Target, a methyltransferase type 12 domain-containing protein (the sequence may be one domain of it): MALLRSTIDPDREAADLRAYLGDAYDHERLVHYEAQLETELADIGDEQALYRRSVGYLYNLTAFAMTGTKDPYREWIDAALPAGGRLVDVGCGIGADGLALMRGGGHQVTFADFDNPSVAYLRTRLAALGEAGAAARIVDLDRESLPDGHDLAYAFDVLEHVEEPFALLASMEAAADLVLVNLLEPEPGETALHHELPVRDLLDHATARGLVRYRRFHGGRSHLVLYRGGAPAQSLGLAARLRSRAVRLRGARATG
Starting binder, a nanobody: EVQLQASGGGLVQAGGSLRLSCAASGRTRSIYATAWFRQAPGKEREFVTAIKWLGGITSYTDSVKGRFTISRDNAKNTVYLEMNSLKPEDTAVYYCATSTFPGRTNVSRESYYDYWGQGTQVTVSS

Predicted structure:
């Protein structure tokens, strides 16, 4: 098992949210976040408006960060770039993964998302880090493309929320030498915020580009896919195609 | 991945007590919720109780409320089910299960649990 250096402290995540919200902090909202999210979405009626304007969504992102569900995803980044690297965190939300990668993994992180309450919270979290936080960059995806020149671009729990997942992958491929994503299997009644993700087609795309590492996690719900980025896309030669398919076959067998 | 070992079943007289254990190994920090389900002969498997990692929130099916208590020992990565005032109707194979996928779990639905232990038999004689 590879060593995870980029850890998240659940107590710090909860304490940071409480400090940020002050008197508005509601611990019941944190522990019951899934029901509160569904109520808010029903009231707003628009997923994009929820994501772009909801302060309540900070509770959902914080609760997600407090679990170890994404520990293996960050572990793969630490393993791919053991001396640290230039990363772009696409759909960064409150920045929990990127902050852990900066603090524990020695990575430099560009945070990319829309301007929203989650990013406003992230700005305060970066400010609290002093010089280390000042070195991080926040990119507003409504105003800019992803900057190029990165070692790895990642998006965790993002692709199921976008209407054009292939377009997002293309942006990430242009931004970085490696792309790391998790692809969530669609499940009936899971959440109103998910689009049905074409997992096979996306995995076929990554395989054609050159898989580096592939595994299924969380009972097979999450396909973790590390593959070659870079623009322009080039056809793989025969040996590289065989290697990529072999990576896929091994990952399909090694579920868990 | 997570592996689960359920134990503690046995034969007990009505009104008696048992404690079941569900020991977890592997990527235990990913565990969001742990539940007990049970399956009596000839019946479908049904939800008994669950405990969430966040806040220690517990849920119980109505027929066991006040008699069964779920608890967690984080140091041992073990969840316990204390069963008191047992009835012949509680006779079943008891399964523990975990979910490692947060935020989307209806704790009473079987499909939200990713990893399952082997069952342990509980038999309550009249």
């Amino acid at each position: 098992m590879a060593l995870l250096r980029s850890t998240i402290d659940p107590d710090r995540e909860a304490a940071d949210l409480r400090a940020y919200l002050g008197d508005a902090y509601d611990h019941e909202r944190l522990v019951h976040y899934e029901a509160q999210l569904e109520t808010e979405l029903a009231d707003i009626g628009d997923e994009q408006a929820l994501y772009r304007r909801s302060v309540g969504y900070l509770y959902n992102l914080t609760a997600f960060a407090m679990t170890g569900t994404k520990d293996p995803y960050r572990e793969w980044i630490d393993a791919a770039l053991p001396a640290g690297g230039r990363l772009v965190d696409v759909g960064c939300g409150i920045g929990a993964d990127g902050l852990a990668l900066m603090r524990g993994g020695g990575h430099q992180v560009t945070f990319a998302d829309f301007d929203n309450p989650s990013v406003a919270y992230l700005r305060t979290r970066l400010a609290a880090l002093g010089e280390a936080g000042a070195a991080a960059r926040i990119v507003d995806l409504d105003r800019e493309s992803l900057p190029d020149g990165h070692d790895l671009a990642y998006a965790f729990d993002v692709l199921e929320h976008v209407e054009e997942p292939f377009a997002l992958l293309a942006s990430m491929e242009a931004a970085a030498d490696l792309v790391l994503v998790n692809l969530l299997e669609p499940e009936p009644g899971e959440t109103a915020l998910h689009h049905e993700l074409p997992v096979r087609d996306l995995l076929d795309h990554a395989t054609a580009r050159g898989l580096v590492r592939y595994r299924r996690f969380h009972g097979g719900r999450s396909h973790l896919v590390l593959y070659r980025g870079g623009a322009p896309a080039q056809s793989l030669g025969l040996a590289a195609r065989l290697r990529s398919r072999a990576v896929r076959l091994r990952g399909a067998r090694a579920t868990g | 991945e997570v592996q689960l070992q359920a134990s503690g079943g046995g034969l007990v007289q009505a009104g008696g007590s048992l404690r079941l254990s569900c020991a977890a190994s592997g990527r235990t920090r990913s565990i969001y919720a742990t539940a007990w389900f049970r399956q009596a002969p000839g019946k479908e498997r049904e939800f008994v109780t669950a405990i969430k990692w966040l806040g220690g929130i517990t849920s119980y099916t109505d027929s066991v409320k006040g008699r069964f208590t779920i608890s967690r020992d984080n140091a041992k990565n073990t969840v316990y089910l204390e069963m008191n005032s047992l009835k012949p109707e509680d006779t079943a194979v008891y399964y523990c299960a975990t979910s490692t996928f947060p935020g989307r779990t209806n704790v009473s639905r079987e499909s939200y649990y990713d990893y399952w232990g082997q069952g342990t038999q509980v038999t309550v004689s009249s």

Residues are numbered sequentially along each chain as shown. All structures and all changes in binding are computed by a structure prediction model, not measured in the lab.

The target site combines three kinds of surface. Helices supply a greasy patch (L30, V31, Y33, A63, F64, M66) and acidic residues (E34, E38, D71, E75). A loop, T67-G68-T69, offers small polar side chains and exposed backbone. Beside it lie H218, G219 and R221, with E187 nearby. In the starting model, CDR1 of the nanobody covers the loop and the acids: R27 pairs with E75, R29 with D71, and Y32 hydrogen-bonds to E34. In CDR2, K52 forms a salt bridge with E34, while W53 and L54 cover greasy residues. CDR3 runs across T69, H218 and R221. This nanobody is the first template.

The first step combines three mutations: K to L at position 52 in CDR2, and G to K at position 103 and D to E at position 114 in CDR3. Predicted binding is greatly reduced, and the template stays. In the template, K52 pairs with the target's E34, G103 lightly touches Y33, E34 and F64, and D114 sits against H218 and G219 and pairs with R221. Leucine has no charge to offer E34, which may contribute to the loss. The variant has no reliable modelled pose, so the three effects cannot be separated.

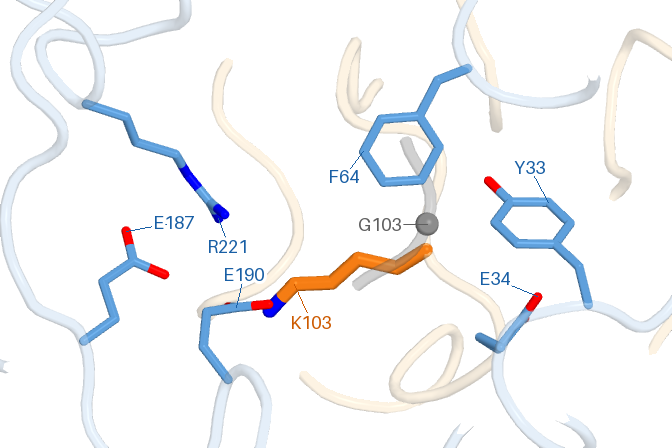
G to K at position 103, laid onto the template's pose, near target residues Y33, E34 and F64; the old side chain is gray, the new one orange and the target blue. The close-ups each come from a single predicted structure, whose polar contacts are dashed; some don't hold up in repeat predictions, and the text doesn't count them.

The second step changes R to F at position 27 and S to V at position 30 in CDR1, and L to G at position 54 in CDR2. The triple variant is predicted to bind far worse, so the template is kept. R27 pairs with the target's E75 and rests on P72, S30 hydrogen-bonds to the backbone of G68, and L54 fills a greasy patch of L30, V31 and Y33. Glycine has no side chain to cover that patch, a likely part of the problem, though the mutations are not tested apart.

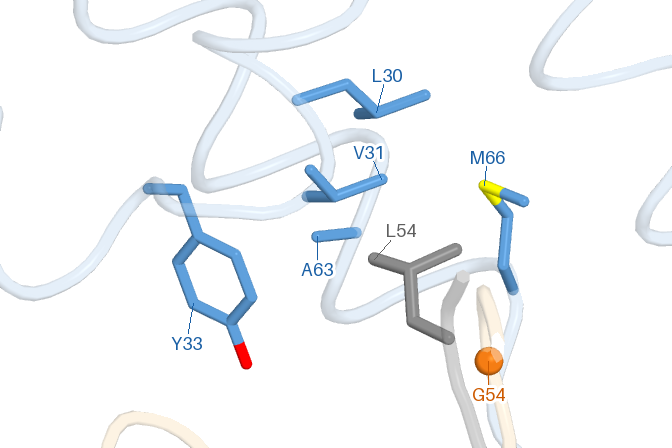
L to G at position 54, laid onto the template's pose, beside target residues L30, V31, Y33, A63 and M66.

Next comes a single CDR3 mutation, P to A at position 102. It is predicted to be deleterious, and the template does not change. P102 lies against T67 and T69 of the target; A102 touches F64 instead. Elsewhere R29 gains a hydrogen bond to the backbone of I8, and Y32 now rests on T67. These additions do not make up for the change, perhaps because alanine is smaller and covers less of the loop.

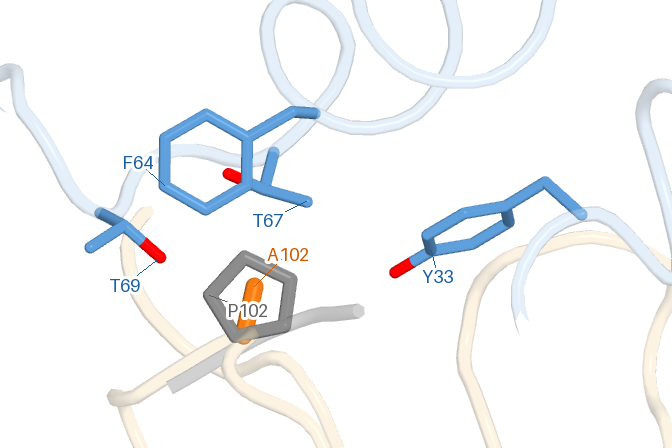
P to A at position 102, with target residues F64, T67 and T69.

The fourth step joins R to T at position 29 in CDR1, W to F at position 53 in CDR2 and R to D at position 104 in CDR3. The model expects a much weaker binder, and the template stands. R29 forms a salt bridge with the target's D71 and hydrogen bonds with the loop at T67 and G68, W53 covers M66, and R104 comes only loosely near E190. Threonine cannot replace the positive charge facing D71, which may matter here, but no mutation is isolated and the new contacts cannot be read.

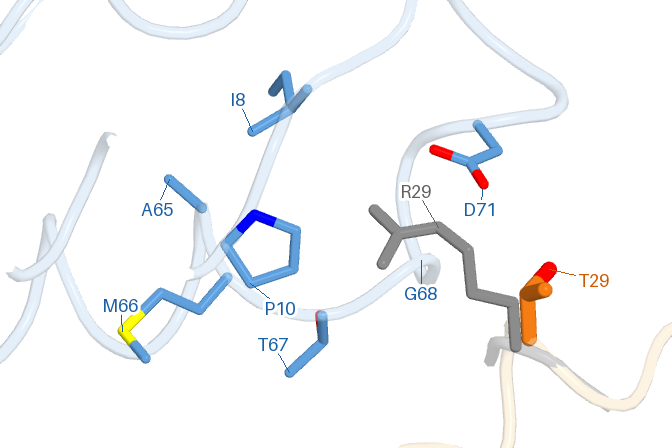
R to T at position 29, laid onto the template's pose, with target residues T67, G68 and D71.

In the fifth step, Y becomes W at position 32 in CDR1, while in CDR3 R becomes G at position 109 and Y becomes N at position 112. Predicted binding is improved, and this triple mutant becomes the template. W32 keeps the hydrogen bond to the target's E34. G109 gives up a faint contact with P188 and G189, and N112 loses the backbone hydrogen bond that Y112 made to R221. The salt bridge from D114 to R221 also disappears, as does the closeness of R29 to the like-charged R74. The lost CDR3 contacts may have been worth little, but the gain belongs to the set.

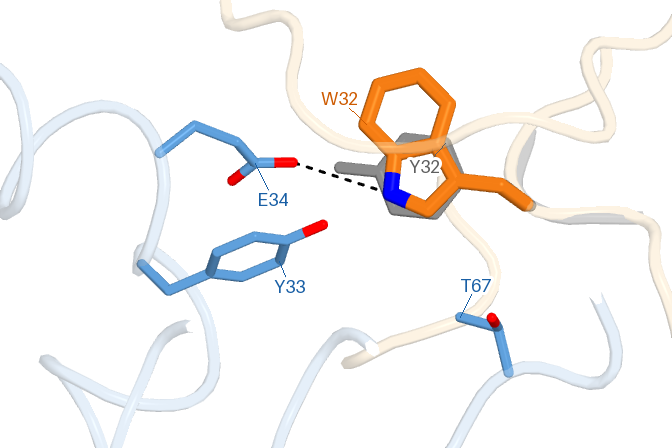
Y to W at position 32, with target residues Y33, E34 and T67.

The sixth step tries R to V at position 27 and S to F at position 30 in CDR1, with F to L at position 101 in CDR3. A large predicted loss follows, and the template is retained. R27 again pairs with the target's E75, S30 bonds to the backbone of G68, and F101 spreads over F64, T69, L184, H218 and R221. Valine cannot keep the charge pairing with E75, a plausible contributor. With no dependable pose, the shares of the other two remain unknown.

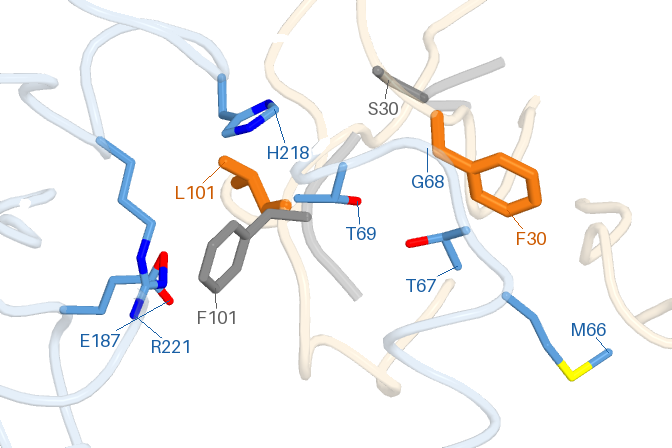
S to F at position 30 and F to L at position 101, laid onto the template's pose, near target residues G68, T69, H218 and R221.

Position 32 is then changed alone, W to N. The mutation is predicted to be beneficial, and N32 enters the template. The hydrogen bond to the target's E34 is gone; N32 rests on T67 instead, and F101 no longer touches H218. A compact polar side chain may simply suit the space beside this polar loop better than a bulky aromatic one.

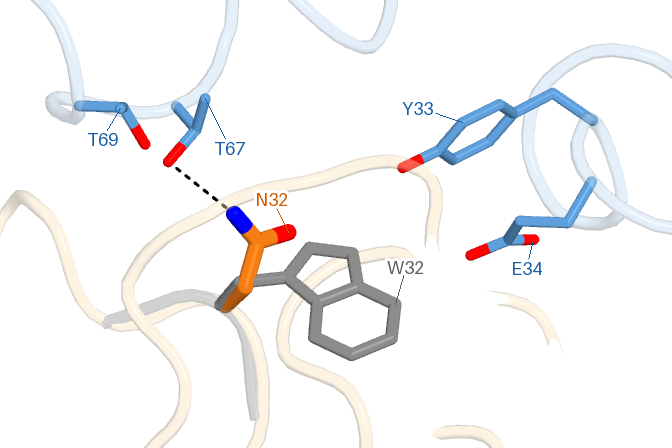
W to N at position 32, with target residues E34, T67 and T69.

Y to D at position 115, in CDR3, is the next single mutation. It is expected to give a weaker binder, and the template holds. Y115 packs on the target's H218 and hydrogen-bonds to its backbone, whereas D115 has no lasting contact. F101 regains H218, but T100 stops packing there. The loss probably reflects the missing aromatic ring, which a small charged group cannot replace.

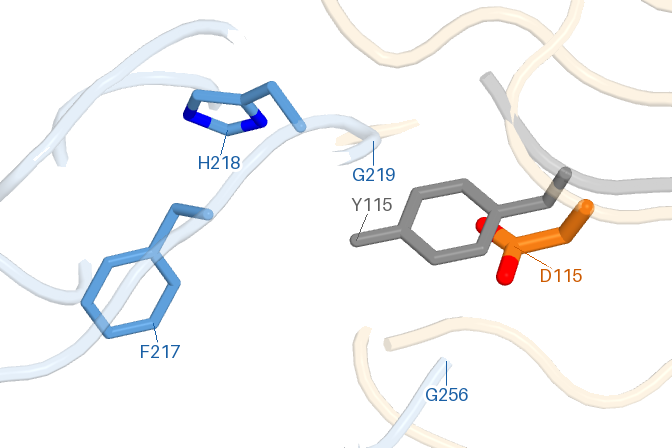
Y to D at position 115, with target residues H218 and G219.

The ninth step is S to H at position 30 in CDR1. Binding is predicted to be much worse, and the template is unchanged. S30 only grazes the target's G68 and T69, while H30 bonds to the backbone of G68 and packs on G68, P72 and H218. The new residue therefore has more contacts than the old one, and they do not explain the result.

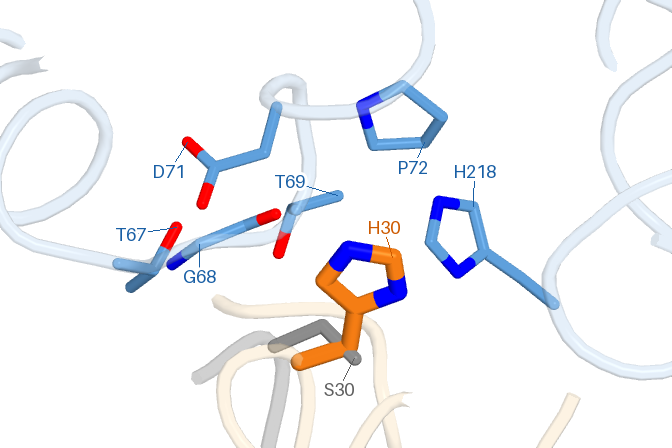
S to H at position 30, with target residues G68, P72 and H218.

Three CDR3 mutations come together in the tenth step: F to I at position 101, T to I at position 105 and D to E at position 114. The set is predicted to be strongly deleterious, leaving the template as it was. F101 packs on the target's L184, T105 lies against E34 and E38, and D114 touches H218 and pairs with R221. Placing greasy isoleucine beside two acids may be unfavorable, but the model gives no clear pose and no way to divide the blame.

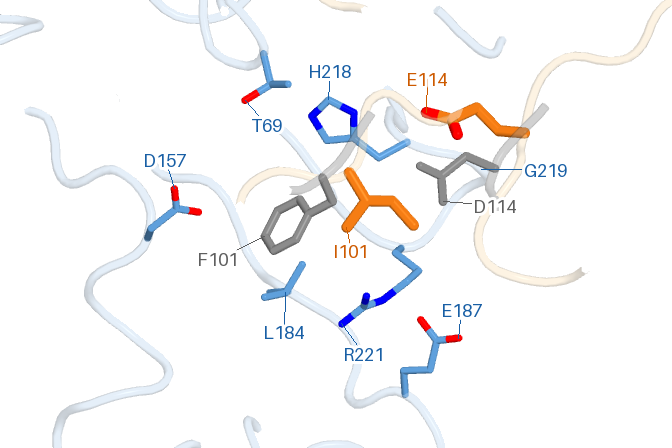
F to I at position 101 and D to E at position 114, with target residues L184, H218 and R221.

The next mutation stands alone: R to L at position 29. Predicted binding falls sharply, and the template keeps its arginine. R29 forms a salt bridge with the target's D71, and its backbone bonds to that of G68. Leucine is of fair size but uncharged, so losing the charge opposite D71 is the likeliest reason.

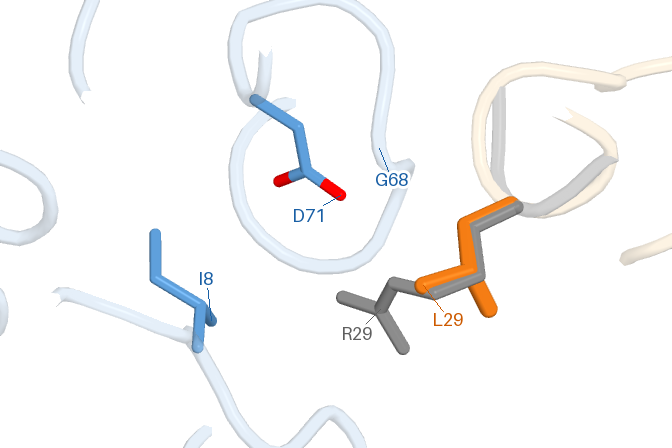
R to L at position 29, laid onto the template's pose, with target residues I8, G68 and D71.

The twelfth step combines S to T at position 30 in CDR1 with F to L at position 101 and N to S at position 112 in CDR3. The combination is predicted to bind better and becomes the template. T30 packs on the target's G68, T69 and H218, where S30 made only light contact. L101 leaves L184 for H218 and R221, S112 stays without steady contact, and Y115 adds packing on G219. Closer packing around H218 may underlie the gain, which cannot be assigned to one mutation.

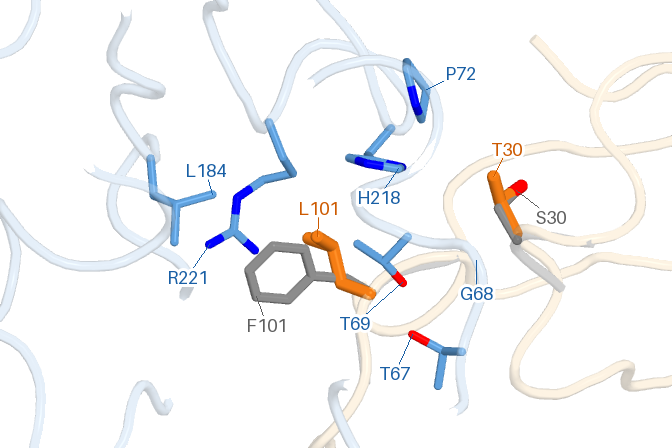
S to T at position 30 and F to L at position 101, with target residues G68, T69, H218 and R221.

K to P at position 52, D to Q at position 114 and Y to M at position 115 follow as a set. A much weaker binder is expected, so the template remains. K52 pairs with the target's E34, D114 packs on H218, and Y115 packs on and bonds to the backbone of H218 and G219. Proline has no charge for E34, which could account for part of the loss; the variant's own contacts are not resolved.

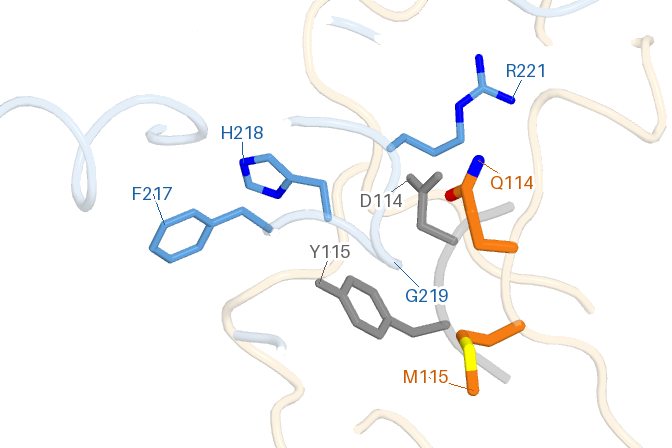
D to Q at position 114 and Y to M at position 115, with target residues H218 and G219.

The fourteenth step puts K for T at position 30, R for K at position 52 and L for Y at position 115. Predicted binding is again greatly reduced, with no change of template. T30 packs on the target's G68, T69 and H218, K52 pairs with E34, and Y115 holds H218 and G219. Arginine keeps the positive charge at 52, so charge loss there is not the explanation. Leucine's lack of an aromatic ring and polar group at 115 may be, but the set is not taken apart.

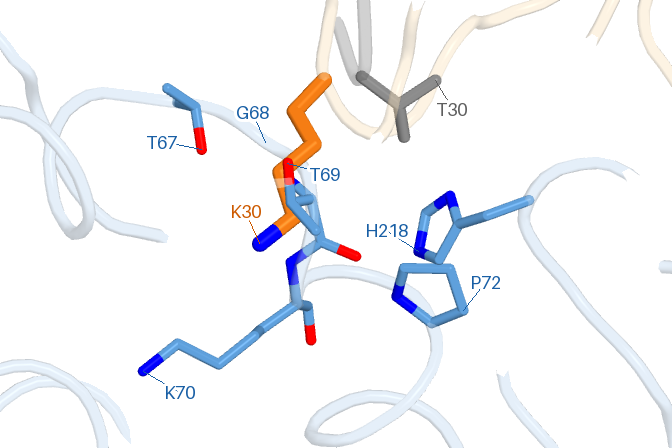
T to K at position 30, laid onto the template's pose, with target residues G68, T69, K70 and H218.

Last comes N to Q at position 32. The mutation is predicted to be deleterious, and N32 stays. N32 packs on the target's T67 and bonds to T69; Q32 keeps both and adds a hydrogen bond to T67, while E1 newly touches F217. Nothing in these contacts explains the loss.

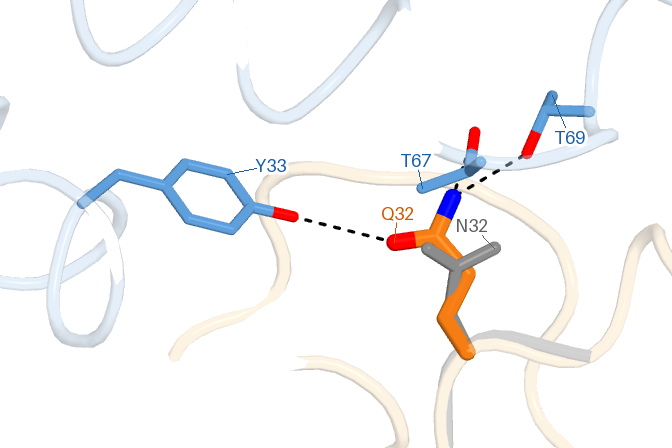
N to Q at position 32, with target residues T67 and T69.

The best design is thus the template from the twelfth step, with T30, N32, L101, G109 and S112 replacing the starting residues. Compared with the start, it shows a large predicted gain.

Final binder: EVQLQASGGGLVQAGGSLRLSCAASGRTRTINATAWFRQAPGKEREFVTAIKWLGGITSYTDSVKGRFTISRDNAKNTVYLEMNSLKPEDTAVYYCATSTLPGRTNVSGESSYDYWGQGTQVTVSS

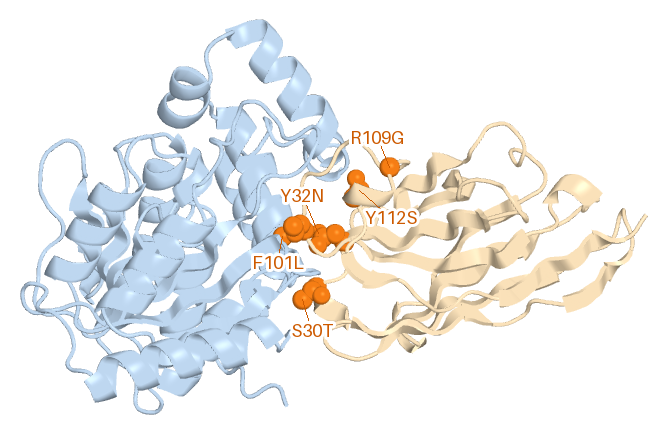
The whole final complex, with the target pale blue, the binder pale orange and the side chains that differ from the start as orange spheres.

For this target, the predictions favor a binder that matches each part of the site in kind. Opposite D71, a positive charge at position 29 has the clearest support, since leucine alone there brings a large predicted loss. R27 facing E75 and K52 facing E34 look valuable too, but their replacements were tested only in company, and even arginine at 52 appeared in a failing set. The greasy patch calls for greasy side chains such as W53 and L54, again with evidence only from combinations.

Beside the T67-G68-T69 loop, asparagine at position 32 is favored over both tryptophan and glutamine, and proline at 102 over alanine. Position 30 is sensitive: histidine alone is strongly disfavored, while threonine belongs to an improved set. Around H218 and G219, tyrosine at 115 is preferred to aspartate, and sets that put methionine or leucine there also fail. Leucine at 101 appears in one failing set and one improved set, so its value depends on its partners or remains hidden by them. D114 is best left alone, though its changes were never isolated. Positions 109 and 112 seem to tolerate small residues without steady target contact. Above all, the predictions warn against giving up the charge at 29 or the aromatic ring at 115, and against judging a mutation by its number of contacts.